# Side-chain chemistry at a nanobody interface

The site on this bacterial helical backbone metal receptor posed a problem of mixed chemistry. Aromatic rings, prolines and aliphatic side chains, mostly on loops and strands, lay among charged residues and backbone groups. A binder had to cover the greasy patches without burying polar atoms that lacked partners.

Target sequence: KENLITPNPKLRACYLIWKDPYMTVGADTFIHDMLSHCGFENVFGNQLRYPVITVDDIRKANPSHLFLSSEPYPFSEKHIEALQKEFPITNIQFV

Starting nanobody: EVQLVESGGGLVQAGGSLRLSCVASGITLSSILMAWYRQPPGNERDWVATIVSDYTKYADSVKGRFTVSRDNAKNTLYLQMNSLEPEDTATYYCWDFDRQIWGQGTLVTVSS

In silico complex, binder last:
Amino acid sequence: KENLITPNPKLRACYLIWKDPYMTVGADTFIHDMLSHCGFENVFGNQLRYPVITVDDIRKANPSHLFLSSEPYPFSEKHIEALQKEFPITNIQFV
Amino acid sequence: EVQLVESGGGLVQAGGSLRLSCVASGITLSSILMAWYRQPPGNERDWVATIVSDYTKYADSVKGRFTVSRDNAKNTLYLQMNSLEPEDTATYYCWDFDRQIWGQGTLVTVSS
Repeated sequence: KENLITPNPKLRACYLIWKDPYMTVGADTFIHDMLSHCGFENVFGNQLRYPVITVDDIRKANPSHLFLSSEPYPFSEKHIEALQKEFPITNIQFV
Repeated sequence: EVQLVESGGGLVQAGGSLRLSCVASGITLSSILMAWYRQPPGNERDWVATIVSDYTKYADSVKGRFTVSRDNAKNTLYLQMNSLEPEDTATYYCWDFDRQIWGQGTLVTVSS
């Protein structure tokens, strides 16, 4: 076995680095690699660089986790509150 | 080794203009997420502007006066600063998001 226990690959994440528009991270970013090492599948890992996405794109991708960066966009508690309304059962955290 | 080196800072009168440069070595600036920050004397570092792919975004305090751009042929990120005010006095840093590295900074002083 390559790893005796690996994190469950079912933990699906979207990592947001920007708002207006929302931007996420693709497969060729250090954040994508970090997500993989932490046991998350990047739901936008089939794209490259920093794609622009909509709330509908996130909804269709249906991540269990939504991570908000503190840089370069200064996401705050008001942004979590707004996103939680759109994604009531999603785990939304700062990173 | 990856490094970012800012230049173009100096003393300028209020209302004047400066263009800052950030030259990358050890990477290509085809890295699509770069930003400018500034640290006023005795204060915390503040976000100024970001360029992400074809998108730019600016802090409210500089919107309409500052423009970020890049020249891939010269591997250089620029910050064009117009209509400078004394409140723009700070050390300006460029930042590469992918690698989480900062330049050494270039000092801009705006006199009234």

All structures were modeled, and every effect on binding is a prediction drawn from them rather than a measurement. Numbering runs sequentially along each chain, without an antibody scheme. Each mutant was built on the reference, the best design up to that point, and every change was in the binder.

## 1. D98L

D98L reduced predicted binding. In CDR3, D98 had formed a salt bridge with target R49 and a hydrogen bond to target Y50. Leucine could supply neither, which may explain why the mutant found no reliable placement.

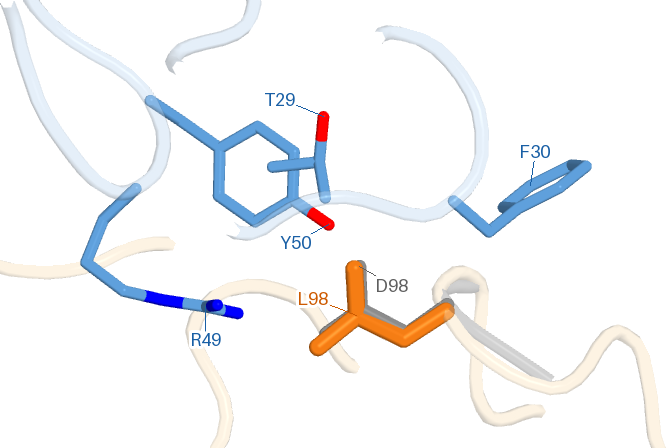
D98L, overlaid on the earlier design's pose near target R49 and Y50, with the old side chain gray, the new one orange and target residues blue. Dashes in these pictures mark polar contacts in a single prediction; a bond that most other predictions lack is treated as absent in the text.

## 2. I32T, Y55W and Q100N

Together, I32T, Y55W and Q100N had a negative predicted effect. Binder I32 had grazed target R49, binder Y55 had rested against target P21, M23 and V52, and binder Q100 had met target F30. The mutant's position was uncertain, and no single change could be blamed.

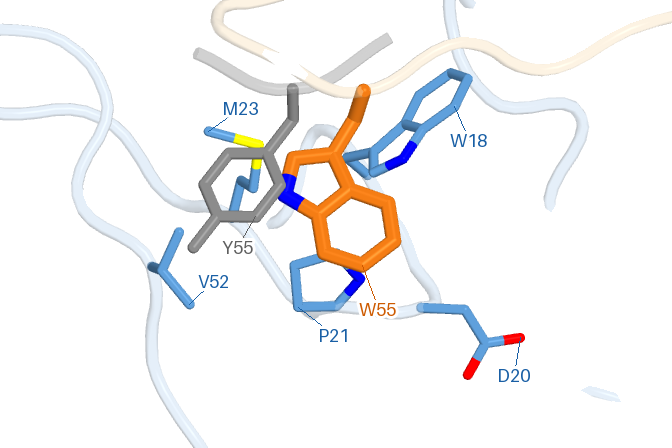
Y55W beside target W18, P21 and M23.

## 3. K57I

The K57I mutant was predicted to bind more weakly. CDR2's K57 had lain against target W18 and Y73, and no dependable pose emerged without it. Lysine's flexible hydrocarbon stem can follow aromatic faces while its charge stays solvated, something short, branched isoleucine probably could not imitate.

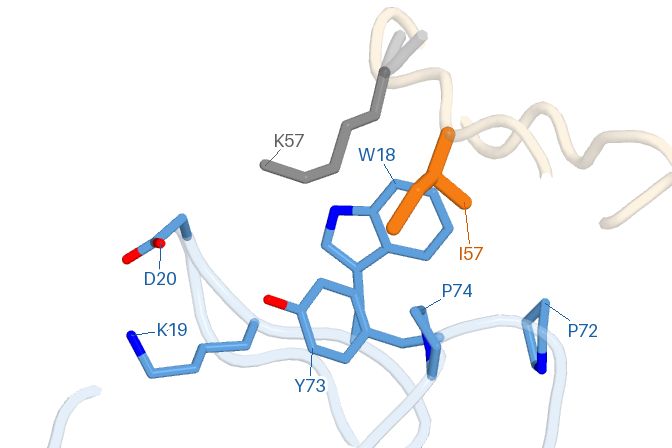
K57I near target W18 and Y73.

## 4. L33V, K57S and Q100T

With L33V, K57S and Q100T, predicted binding was reduced. Each change shortened a contacting side chain, including CDR1's L33, which had touched target Y50 and P72. Lost reach might explain why the model could not settle on a placement, but the effects were inseparable.

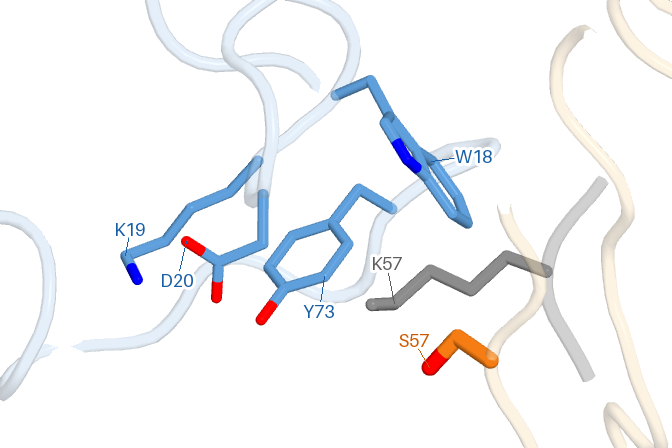
K57S near target W18 and Y73.

## 5. S53Y

S53Y improved predicted binding. This CDR2 serine had made no lasting contact, whereas tyrosine reached target M23 and Y50 and hydrogen-bonded to the latter's backbone. Binder V52 and Y55 also gained contact with target W18. A ring with a polar tip apparently suited this mixed surface enough to outweigh losing the salt bridge from binder D98 to target R49. The mutant became the reference.

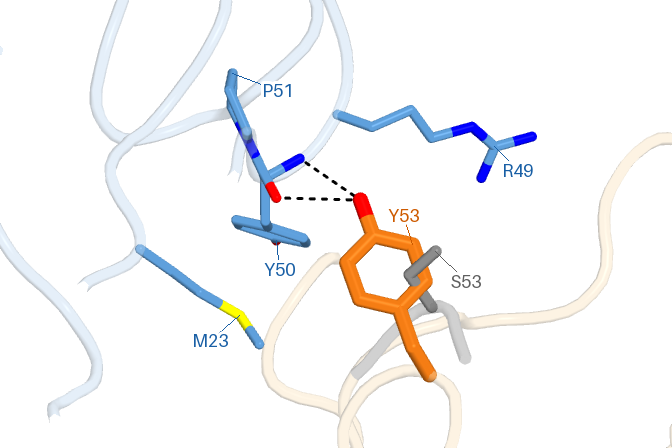
S53Y alongside target M23 and Y50.

## 6. L33Y, T50R and Y55L

Combining L33Y, T50R and Y55L made the nanobody far less likely to bind, by the model. The original residues had covered target W18, P21, M23, Y50 and P72, but the mutant had no trustworthy pose. Crowding arginine against target W18 and P72, or removing the ring at binder position 55, could have been costly, though neither was tested alone.

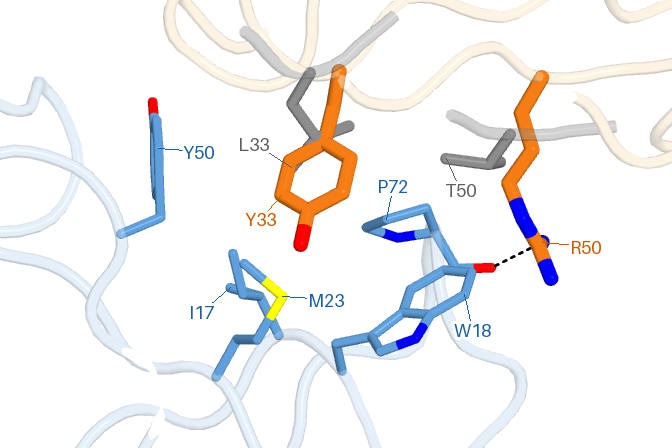
L33Y and T50R among target W18, Y50 and P72.

## 7. L33W

L33W left predicted binding essentially unchanged. Tryptophan kept leucine's contacts and added target I17 and I31, and binder D98 regained its salt bridge. However, binder F97 traded target Y50 and P72 for F30, and binder K57 lost a hydrogen bond to the target K19 backbone. Gains and losses seemed to cancel, and the reference stood.

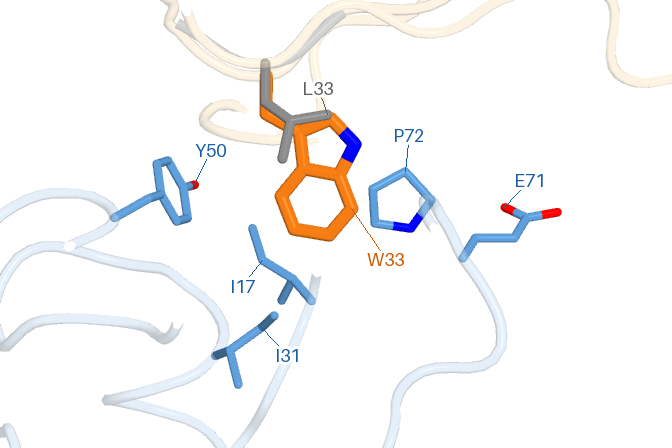
L33W among target I17, I31, Y50 and P72.

## 8. T56I

T56I had no appreciable predicted effect. Either side chain at this CDR2 position only brushed target W18, so the added hydrophobicity probably had little to cover. Binder T50 gained a hydrogen bond to the target P72 backbone and the D98 salt bridge returned, but the change was not kept.

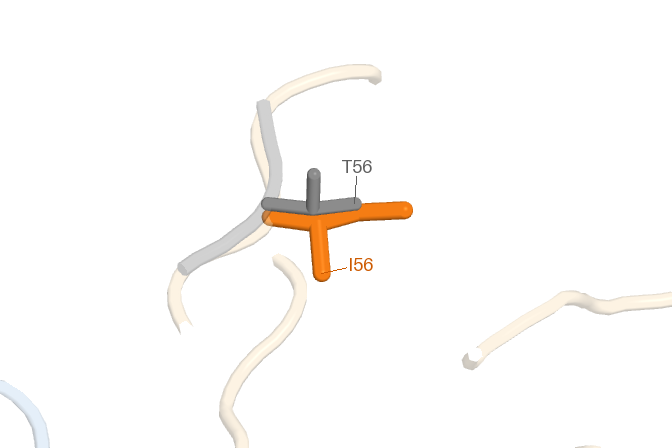
T56I, with no target residue close enough to be drawn.

## 9. T50P, V52I and Q100R

The mutant carrying T50P, V52I and Q100R was predicted to bind much more tightly. Binder P50 kept threonine's contacts with target W18 and P72, binder I52 added target Y50 to valine's W18 and M23, and binder R100 still met target F30. Framework W47 gained a hydrogen bond to the target P72 backbone, while binder F97 lost target I31 and Y50, and binder K57 lost its backbone hydrogen bond.

A snugger nonpolar fit in CDR2 was plausible, but these modest differences did not explain so large a gain or identify its source. All three changes entered the reference.

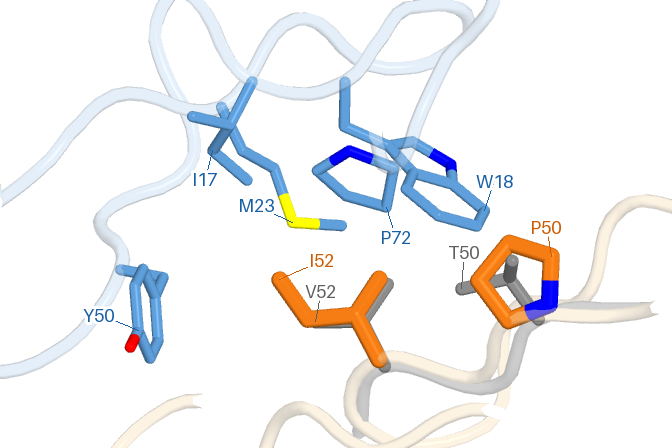
V52I and T50P against target W18, M23, Y50 and P72.

## 10. I32L

After I32L, predicted binding was reduced. Isoleucine now nestled against target R49 and Y50, whereas leucine only skimmed R49. The position of the side-chain branch seemed to matter, and a new hydrogen bond from the binder S31 backbone to target R49 did not compensate.

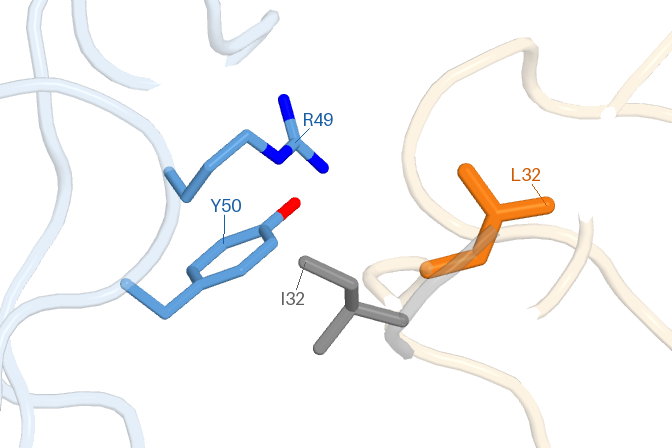
I32L beside target R49 and Y50.

## 11. I32P, Y55W and F97L

The predicted effect of I32P, Y55W and F97L was strongly negative. They replaced binder residues touching target R49 and Y50, the W18–P21–M23 patch, and P72, respectively, and no credible pose remained. Proline might have distorted CDR1, but either other change could also have contributed.

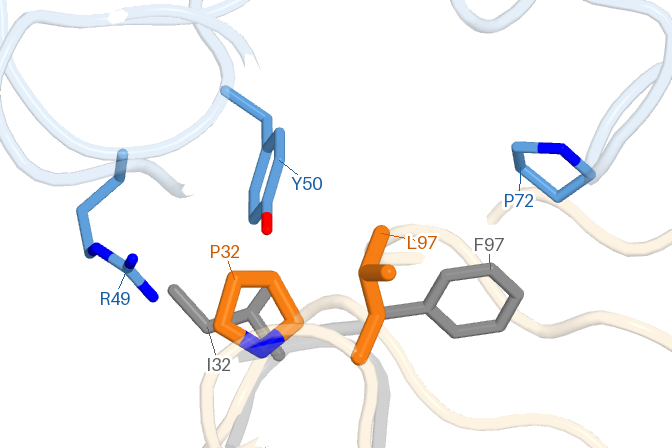
F97L and I32P, overlaid on the earlier design's pose near target R49, Y50 and P72.

## 12. F97H

F97H greatly reduced predicted binding. Histidine kept this CDR3 position's contact with target P72 and added I31. Despite small gains elsewhere, binder I32 lost target R49 and Y50, and binder W47 lost its hydrogen bond. A smaller, more polar ring was probably a poor match for these hydrophobic neighbors.

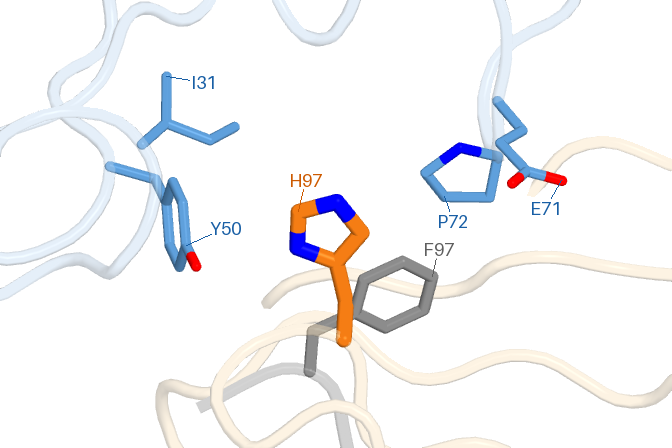
H97 replacing F97 near target I31 and P72.

## 13. K57T

With K57T, the nanobody was less likely to bind, by the model. Lysine had spanned target W18, Y73 and P74, but threonine reached only W18, and binder W47's hydrogen bond disappeared. As with isoleucine, a short branched chain seemed inadequate.

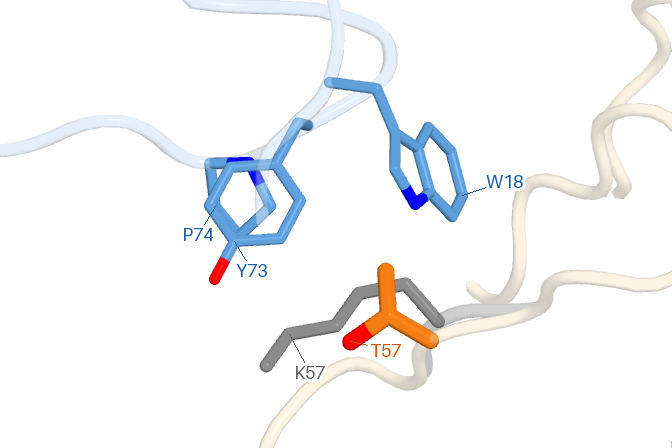
K57T near target W18, Y73 and P74.

## 14. R100V

R100V was predicted to bind far more weakly. Arginine had leaned against target F30, whereas valine made no persistent contact, and binder W47 again lost its hydrogen bond. This CDR3 position appeared to need length, perhaps aided by arginine's attraction to an aromatic face.

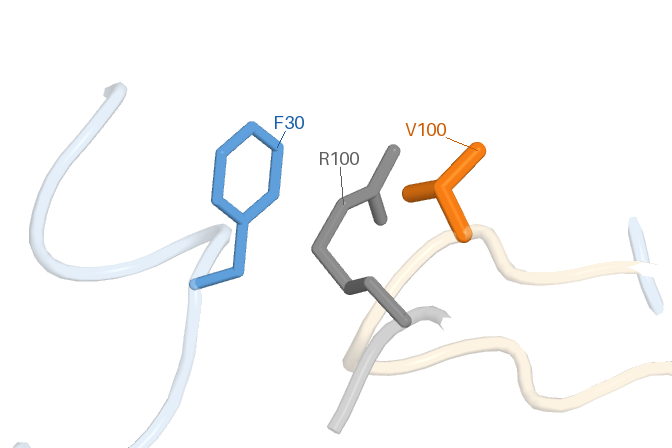
R100V near target F30.

## 15. I52V, D54E and K57R

For I52V, D54E and K57R together, the predicted effect was negative. Binder positions 52 and 57 kept their target partners, and position 54 still had no stable contact. Only binder W47's hydrogen bond was lost, so the contacts offered little explanation and singled out no change.

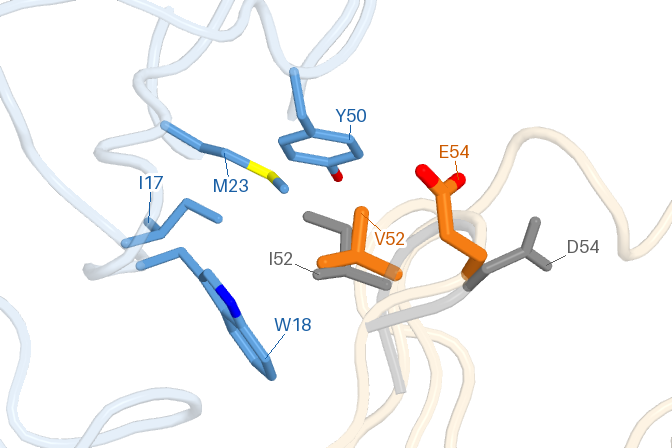
I52V and D54E, shown with target W18, M23 and Y50.

## 16. L33Y

L33Y alone improved predicted binding. Tyrosine gave up leucine's contact with target Y50, kept P72, added I17 and W18, and hydrogen-bonded to the backbones of target I17 and Y73. Binder A35 and Y37 gained target P72, and binder F97 gained I17, although binder W47's hydrogen bond was lost.

The hydroxyl probably anchored the ring in a way that tryptophan, tried on an earlier reference, had not. Mutant 6 had also contained L33Y, so companion changes or a different background could evidently mask its benefit. This mutant became the reference.

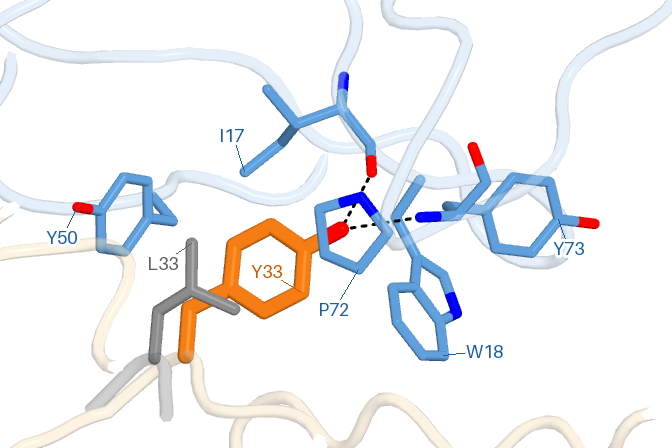
L33Y among target I17, W18, P72 and Y73.

## 17. K57F

K57F sharply reduced predicted binding. Phenylalanine retained target W18 but lost Y73 and P74, the binder shifted, and its D98 salt bridge to target R49 broke. A rigid, uncharged ring apparently could not follow lysine's path.

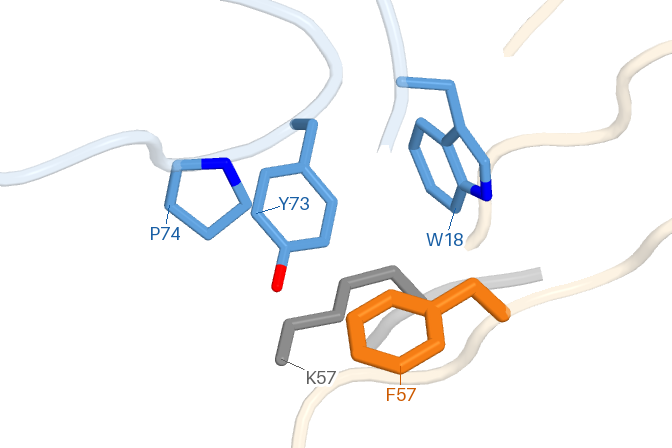
K57F near target W18, Y73 and P74.

## What the predictions favored

Mutant 16 was the best design, carrying L33Y, T50P, V52I, S53Y and Q100R. It was predicted to bind much more tightly than the starting nanobody, with a confidently modeled interface.

Final nanobody: EVQLVESGGGLVQAGGSLRLSCVASGITLSSIYMAWYRQPPGNERDWVAPIIYDYTKYADSVKGRFTVSRDNAKNTLYLQMNSLEPEDTATYYCWDFDRRIWGQGTLVTVSS

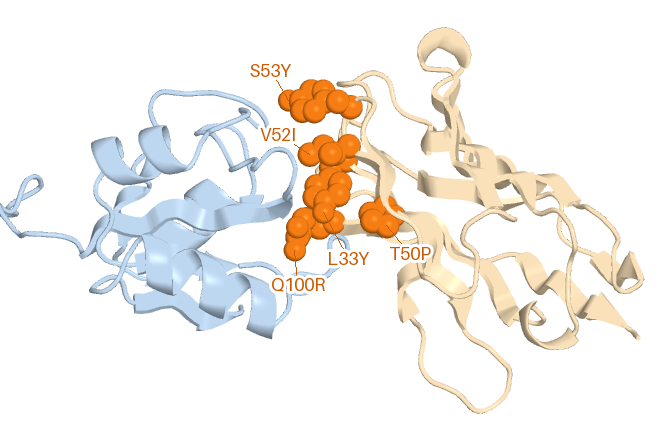
The final complex, with the target pale blue, the binder pale orange and side chains differing from the start as orange spheres.

The predictions favored a nonpolar and aromatic cover for target I17, W18, M23, Y50 and P72, supplied by binder Y33, P50, I52, Y53, Y55 and F97. Tyrosines at 33 and 53 had the clearest support, each pairing ring contact with hydrogen bonding to target backbone. P50 and I52 were supported only as part of a group, and framework Y37 and W47 extended the interface to target E71 and P74.

Around this core, the model preferred long, positive binder side chains against target rings: K57 along W18, Y73 and P74, and R100 at F30. Beside target R49 and Y50, it favored the acidic D98 and the branched I32 of the binder. It disfavored shortening binder positions 57 or 100, placing phenylalanine at 57, putting a polar ring at 97, or exchanging the acid at 98 for a hydrocarbon.